The target was a plasmid stabilisation system protein from Capnocytophaga, possibly a single domain of it. Its site was a mostly helical surface, bordered by a strand, on which acidic side chains lay among aromatic and aliphatic ones.

Target sequence: MKVKWTQEAERNYNDTLDYWDERNGSFSYSDKITKALIDLEKEISIDPYALSYYNKDLNIYRRTILKGKFLVYYKVDKEKNIIEIRHFRSSKQKPLF

The binder was a nanobody (VHH) with this starting sequence: EVQLVESGGGLVQPGRSLTLSCAASGFTVKHALMGWYRQAPGKQRELVAAIVRVEINYADSVKGRFTISRDNAKNSIYLQMNSLRPEDTALYYCALVFGLLLEFEESDVDYWGQGTQVTVSS

Here is the predicted structure of the unmutated complex.
């Protein structure tokens, strides 16, 4: 399935990486985040349901990366064969669910 | 407004080198998935190279000869093309993709540049 990112998800990603780059004074942790997201995007493109939690009321899936430190929320449109990454959050932020 | 402006194309002899530049505005290249596509006469566009942060992907046909890079201060990406061959003759396009999959398809590209022509001929 094709994976697309919303502008909000792209902004969430950019803001997260900028935060950790500035806080740490290095790129090593933000590079780990990017690598983990690349790997997750590949996995969900093949099977969007495995290892996910689903919220019926919001019709949204959630997965985690880096041992639960970050949350990735996406919708699955089976008719269009598209997965849409809607939000990317730290686990320390208020989750959608 | 996202804009991508390619430069550095030209006519060169086989075996020579060229550097292509793509200057970006309206977004920051620092974290973005970007790449170079090319289209030779009579052929489909093909992915040449892609970069996001430290992760890089090259087409097999250019591995070892071409190098993609990013300069955050100039908000630009580059394609260093060494050991050029007549088969590298093409219109070269800069591409921006929302997402992180380095092996993206033409239909996944969110923004294109206008292209810069590279002609390799003796």
């Amino acid at each position: 399935m094709k994976v697309k990112w919303t502008q909000e998800a792209e902004r969430n990603y950019n803001d997260t990486l900028d935060y950790w780059d500035e806080r740490n004074g290095s790129f090593s942790y933000s590079d780990k985040i990017t690598k983990a997201l690349i790997d997750l995007e590949k996995e969900i493109s093949i099977d969007p349901y495995a290892l996910s939690y689903y919220n019926k009321d919001l019709n949204i899936y959630r997965r985690t990366i880096l041992k639960g430190k970050f949350l990735v929320y996406y919708k699955v449109d089976k008719e269009k064969n598209i997965i849409e990454i809607r939000h990317f959050r730290s686990s320390k932020q208020k989750p959608l669910f | 407004e996202v804009q991508l402006v390619e430069s550095g194309g030209g006519l060169v002899q086989p075996g020579r080198s060229l550097t292509l530049s793509c200057a970006a505005s309206g977004f920051t290249v620092k974290h973005a998935l970007m790449g170079w596509y090319r289209q030779a006469p009579g052929k489909q566009r093909e992915l040449v190279a892609a970069i996001v942060r430290v992760e890089i992907n090259y087409a097999d046909s250019v591995k070892g000869r071409f190098t993609i890079s990013r300069d955050n201060a100039k908000n630009s990406i580059y394609l260093q093309m060494n050991s050029l061959r007549p088969e590298d003759t093409a219109l070269y396009y800069c591409a921006l993709v929302f997402g992180l999959l380095l092996e993206f398809e033409e239909s996944d590209v969110d923004y294109w540049g206008q292209g810069t022509q590279v002609t390799v001929s003796s």

Residues are numbered sequentially along each chain, rather than by an antibody scheme. All structures and outcomes were computed, and none was confirmed by experiment. Each step was compared with the parent sequence, the best design up to that point.

Step 1, V54→Y in CDR2, left predicted affinity about the same. Valine lay against target D31, and tyrosine kept that contact while reaching target F27, which binder K30 now touched too. The extra contact brought no evident benefit, and valine stayed.

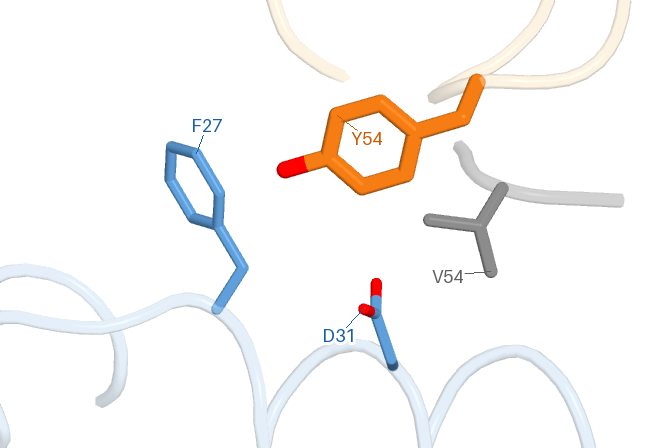
V54→Y beside target F27 and D31, with the old side chain in gray, the new one in orange and target residues in blue. These views use one predicted model apiece and draw its polar contacts as dashes; some don't hold up in repeat predictions, and the text doesn't count them.

Step 2, L101→N in CDR3, was predicted to strengthen binding greatly. Leucine had rested against target E41 and K42, whereas asparagine made a backbone hydrogen bond to E41. Binder K30 also gained contact with target F27. A small polar residue probably suited this charged edge better than a hydrophobic one, and N101 entered the parent sequence.

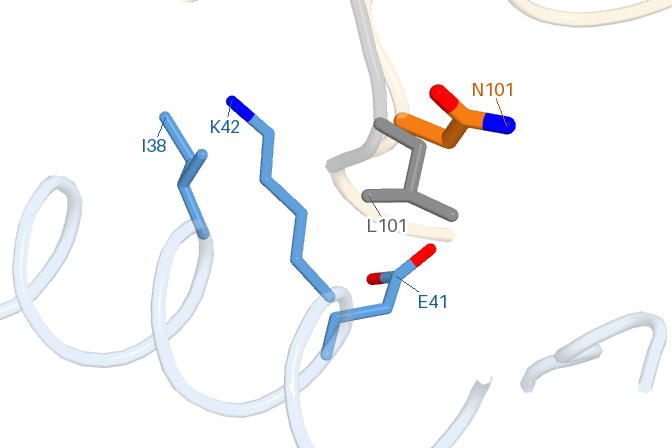
L101→N with target I38, E41 and K42.

With R53→S in CDR2, step 3, predicted affinity was higher. Arginine had lain along target L17 and T34, formed salt bridges with D21 and D31, and hydrogen-bonded to S30. Serine kept the T34 contact and hydrogen-bonded to D31. Binder H31 gained a hydrogen bond to target D21 and left N14, while binder V54 left target D31. Losing salt bridges does not readily explain an improvement, though the rearrangement around H31 may have compensated. S53 was carried forward.

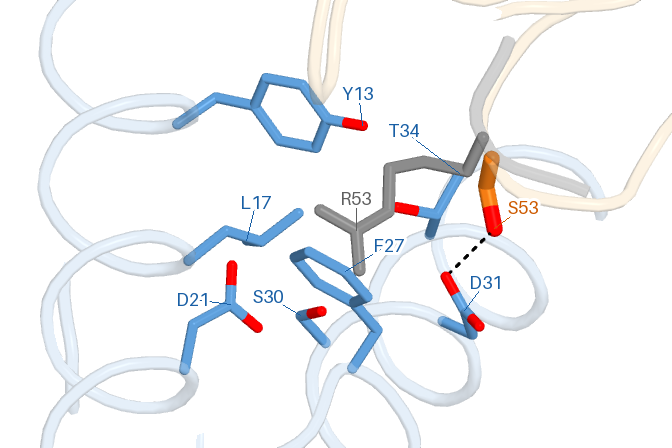
R53→S among target L17, D21, S30, D31 and T34.

Step 4 introduced G99→Y in CDR3, and predicted binding was much weaker. Glycine's backbone hydrogen bond to target E10 gave way to tyrosine contacts with target V3 and E41. On either side, binder F98 lost target Q7 and binder L100 lost target Y13, suggesting that the ring displaced the loop. Glycine was retained.

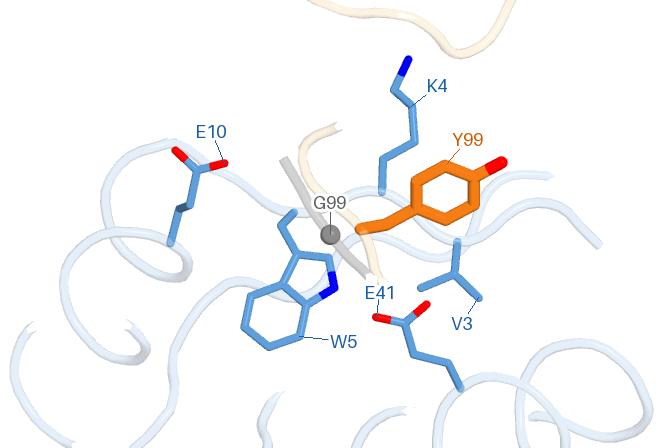
G99→Y near target V3, W5, E10 and E41.

In step 5, E55→D in CDR2 was predicted to diminish binding. Glutamate had leaned on target I38, which aspartate only grazed, and the bond from binder N101 to target E41 disappeared. Since the charge was unchanged, shorter reach was the likelier cause. The parent sequence kept E55.

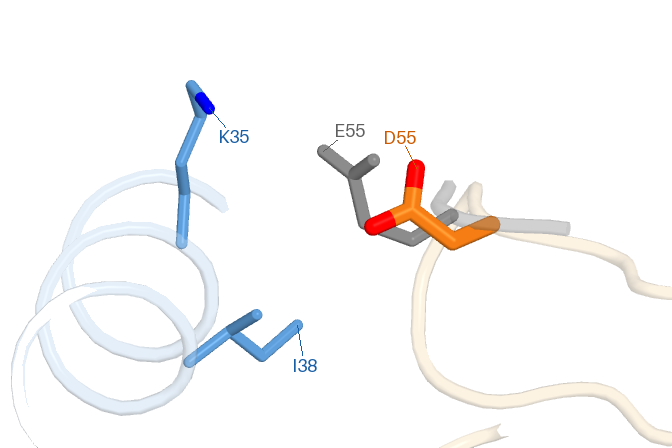
E55→D beside target K35 and I38.

The step 6 variant, T28→S + H31→N + S53→R + D110→N, was expected to be a stronger binder. In CDR1, N31 preserved histidine's contacts with target Y13 and L17, its backbone hydrogen bond to Y13 and its hydrogen bond to D18. It gave up target D21 but bonded to both the side chain and backbone of N14. R53 regained its earlier contacts, including the salt bridges to target D21 and D31. Binder positions 28 and 110 had no lasting contact before or after.

Elsewhere, binder V54 returned to target D31, while binder K30 lost target F27 and binder N101 lost its bond to target E41. Asparagine may have shared the acidic patch with arginine more comfortably than histidine had, but no single substitution could be credited. All four joined the parent sequence.

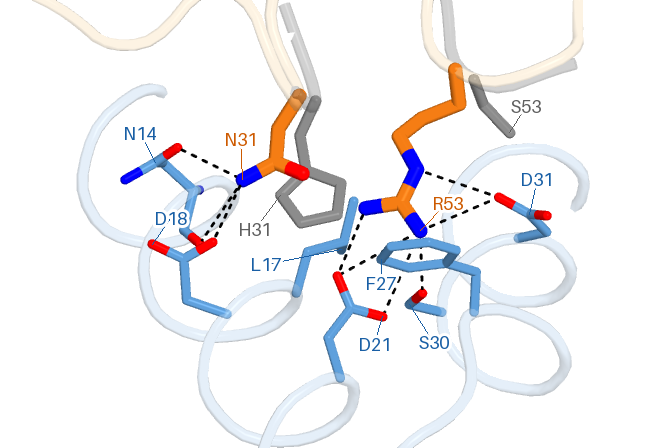
H31→N + S53→R with target N14, L17, D18, D21, S30 and D31.

Step 7 combined V52→Y + V97→T + F98→L + D108→E, and predicted affinity was far lower. In CDR2, Y52 traded valine's contact with target T34 for a hydrogen bond to Y13, while binder N31 lost its hold on Y13 and a hydrogen bond to target N14. In CDR3, T97 lost a marginal contact with target E10, L98 kept target W5 and E10 but lost Q7, and E108 still paired with target K2. Binder Y111 gained a hydrogen bond to Q7. Disruption around N31 was a plausible cause, though the effects could not be separated. None was kept.

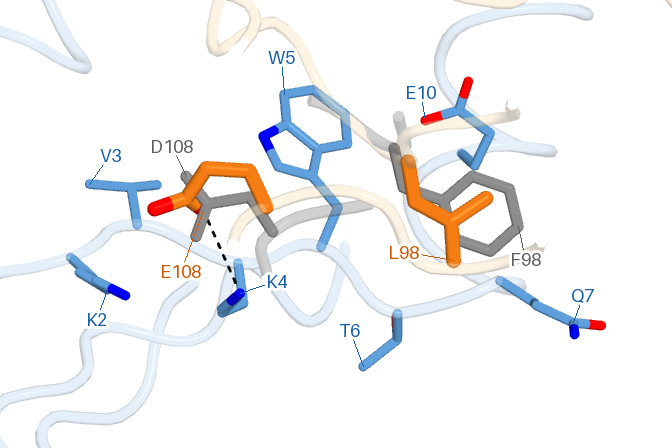
F98→L + D108→E with target K2, W5, Q7 and E10.

L102→I in CDR3, step 8, was predicted to weaken binding sharply. Leucine only brushed target I38 and isoleucine made no stable contact, so the direct change explained little. Binder L100 gained target T34, but binder N31 lost its backbone bond to target Y13, and binder R53 and V54 lost target T34 and D31, respectively. Branching nearer the backbone may have altered how the nanobody sat. Leucine stayed.

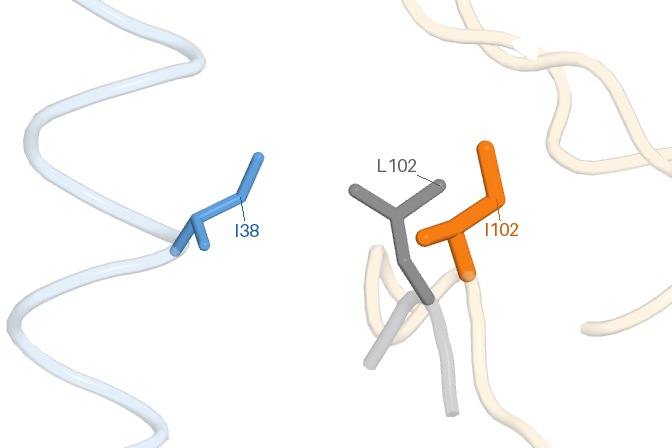
L102→I beside target I38.

For step 9, N31→F + E55→W + F98→S + G99→F, predicted binding was far weaker. F31 touched target N14, L17 and D18 without any of asparagine's hydrogen bonds, and W55 remained against target I38. S98 left the interface, while F99 settled against target W5, E10 and Y13. Binder L100 lost target L37, I38 and E41, although binder L102 picked up I38. Both polar and hydrophobic anchors appeared disturbed, with no one substitution clearly responsible, and the set was dropped.

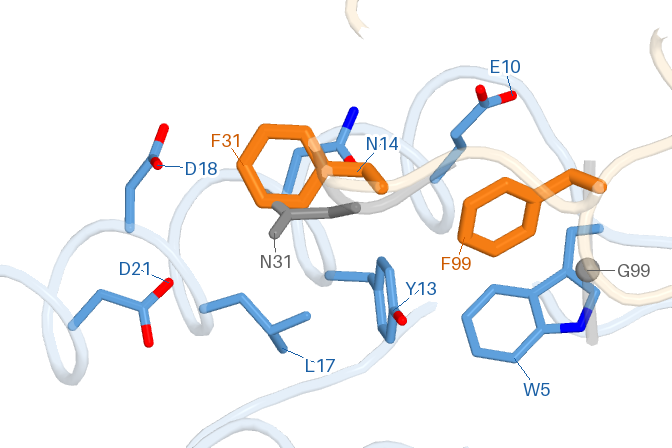
N31→F + G99→F with target W5, E10, Y13, N14, L17 and D18.

Step 10, N31→R in CDR1, gave a much lower predicted affinity. Arginine formed salt bridges with target D18 and D21 but lacked the backbone bond to Y13 and the bond to the N14 side chain. Meanwhile, binder R53 lost target L17 and D21. The arginines probably competed for a patch that binder K30 also served, so the added charge came at a neighbour's expense. N31 remained.

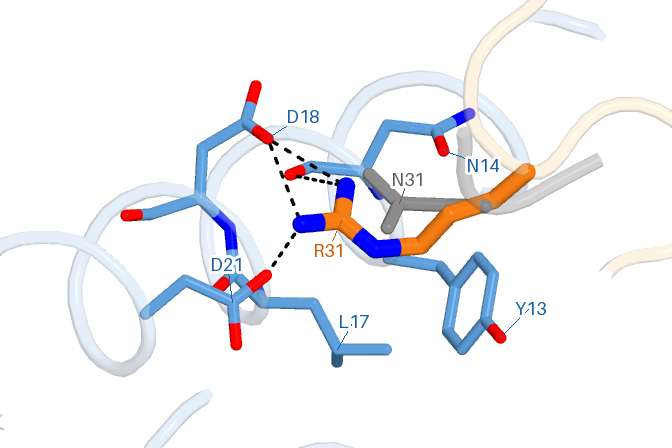
N31→R among target Y13, N14, L17, D18 and D21.

After E105→L in CDR3, step 11, predicted binding was essentially unchanged. The salt bridge to target K2 vanished, and leucine found no lasting partner. That bridge seemed dispensable, perhaps because binder S107 and D108 also engaged the lysine. The substitution was not adopted.

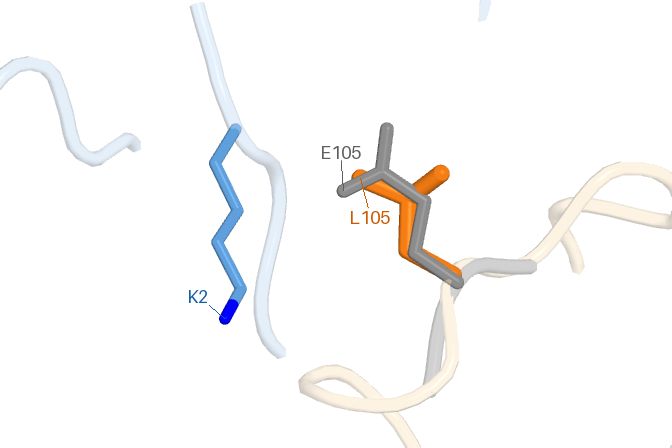
E105→L near target K2.

Step 12, R53→M in CDR2, was expected to give a weaker binder. Methionine lay against target L17, S30 and T34 but could not reproduce the salt bridges to D21 and D31, and the hydrogen bond to S30 was gone. Together with serine's earlier result in a different background, this suggested that polar bonding near target D31 mattered more than length. R53 was retained.

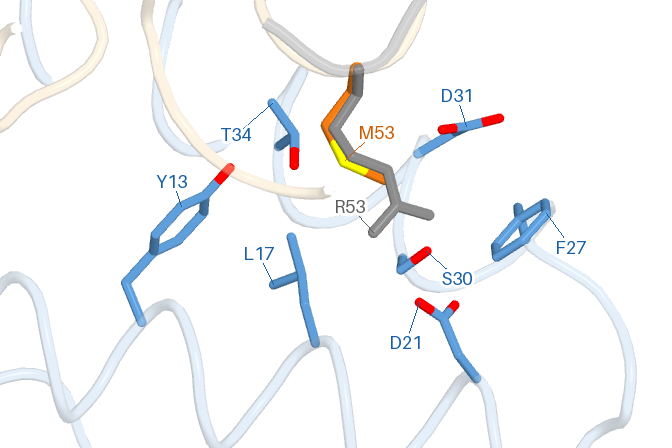
R53→M among target L17, D21, S30, D31 and T34.

In step 13, S107→W in CDR3 made no appreciable difference to predicted affinity. Serine's hydrogen bond to target K2 was lost, and tryptophan did not settle on the target. The position apparently had room for bulk but no use for it, and serine stayed.

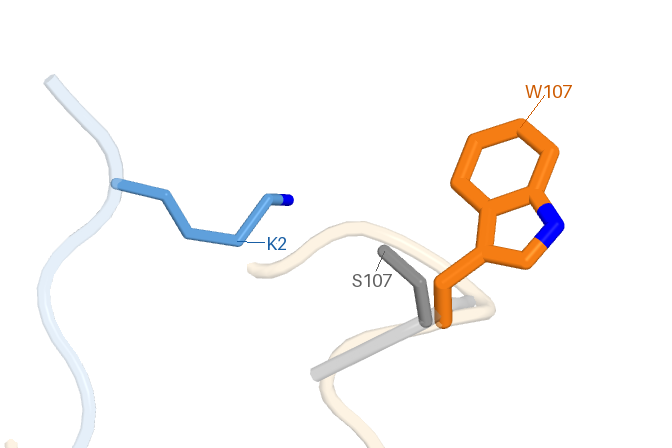
S107→W near target K2.

With A32→H in CDR1, step 14, predicted binding held about level. Alanine scarcely reached target E10, whereas histidine lay against E10 and N14 and hydrogen-bonded to both. The cost of taking these polar groups out of water may have offset the new bonds. The parent sequence kept alanine.

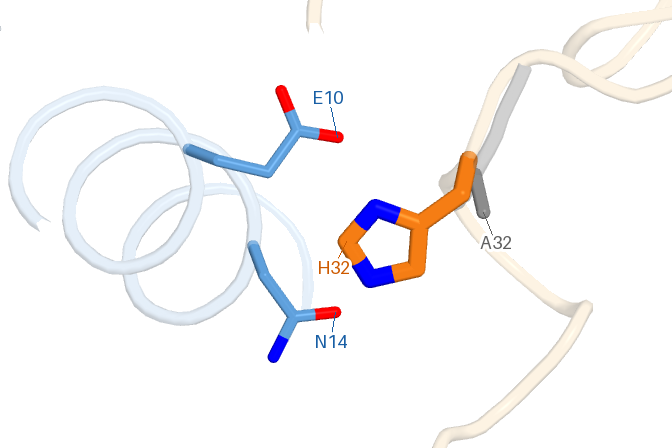
A32→H beside target E10 and N14.

Step 15, N31→Q in CDR1, was predicted to diminish binding greatly. Glutamine retained the bonds to target Y13 and D18 and still touched N14 and L17, but it no longer hydrogen-bonded to N14. Binder K30 also lost its salt bridge to target D21. One extra methylene seemed enough to put the same amide out of register.

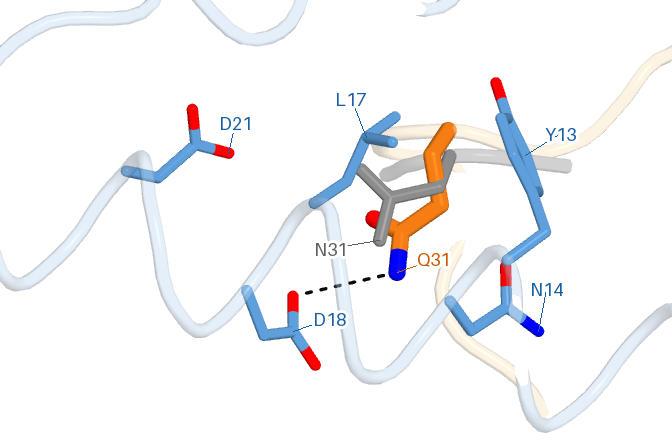
N31→Q among target Y13, N14, L17, D18 and D21.

Step 16 brought N31→H + A32→S + V54→A + F98→R, and predicted affinity was lower. H31 kept the bonds to target Y13 and D18 but not those to N14. S32 made no persistent contact, and A54 only skimmed target D31. R98 stayed on target W5 and E10, adding a salt bridge to E10 but losing Q7, while binder N101 regained its bond to target E41. The missing N14 bonds fitted the pattern at position 31, although the cause was not isolated. The set was discarded.

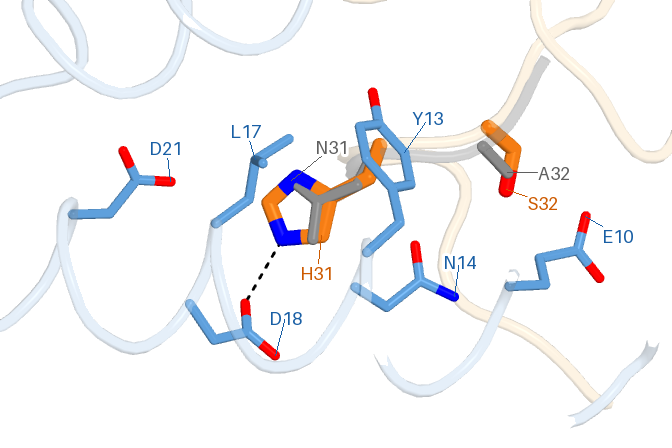
N31→H + A32→S with target E10, Y13, N14, L17 and D18.

A32→S alone, step 17, left predicted binding much as it was. This CDR1 serine lightly touched target E10 and N14, where alanine had grazed E10. As with histidine, the position appeared tolerant, and alanine was kept.

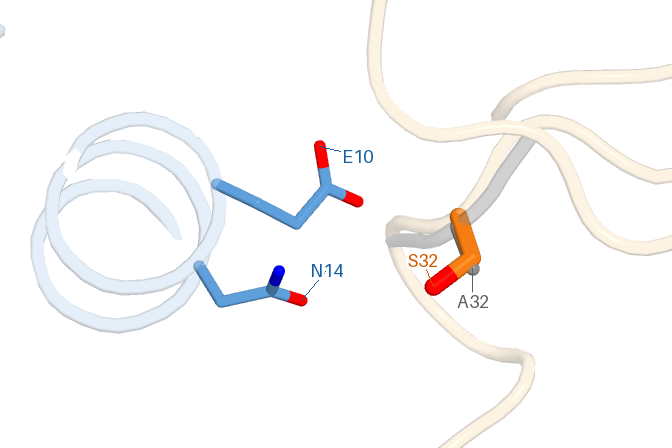
A32→S beside target E10 and N14.

For D108→E in CDR3, step 18, predicted affinity was similar to that of the parent sequence. Aspartate's salt bridge to target K2 was replaced by a faint contact with target V3, again suggesting that no single bond to K2 was essential. D108 stayed.

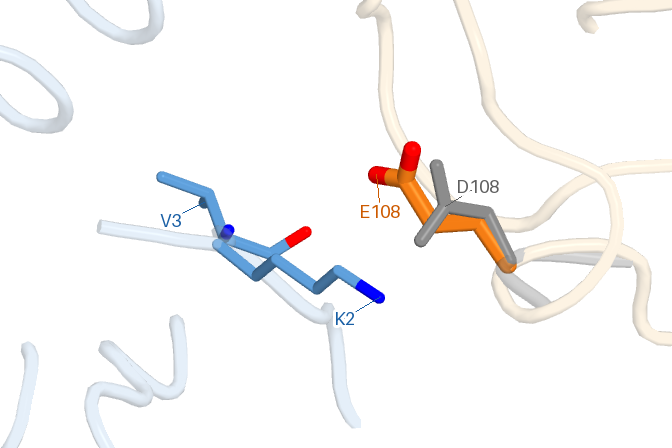
D108→E near target K2 and V3.

The best design overall was the step 6 variant, which differed from the start by T28→S + H31→N + L101→N + D110→N and was expected to be a far stronger binder. Its interface was modelled with confidence.

Final sequence: EVQLVESGGGLVQPGRSLTLSCAASGFSVKNALMGWYRQAPGKQRELVAAIVRVEINYADSVKGRFTISRDNAKNSIYLQMNSLRPEDTALYYCALVFGLNLEFEESDVNYWGQGTQVTVSS

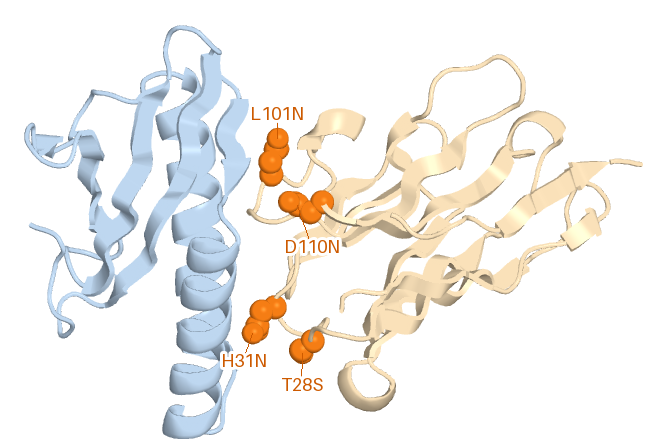
The whole final complex, with the target in pale blue, the binder in pale orange and side chains that differ from the start as orange spheres.

On the target's helical patch around N14, D18 and D21, the predictions favored a precise polar fit. Asparagine at binder position 31 bonded to target Y13, N14 and D18, while binder K30 and R53 paired with the surrounding aspartates. Glutamine and arginine at 31 were strongly disfavored. Position 53 appeared to need a polar partner for target D31: serine ranked above arginine alongside H31, and arginine above methionine alongside N31.

In CDR3, the favored designs kept F98, G99 and L100 against the target's W5, E10, Y13, L37 and I38, although F98 was never varied alone and L100 was never varied. The predictions preferred asparagine to leucine at binder position 101, leucine to isoleucine at 102, and, in CDR2, the longer glutamate to aspartate at 55. They argued against an aromatic ring at 99 and against assuming that a conservative substitution is harmless. The single substitutions tried at binder positions 32, 54, 105, 107 and 108 barely changed predicted affinity, whether they added contacts or removed them.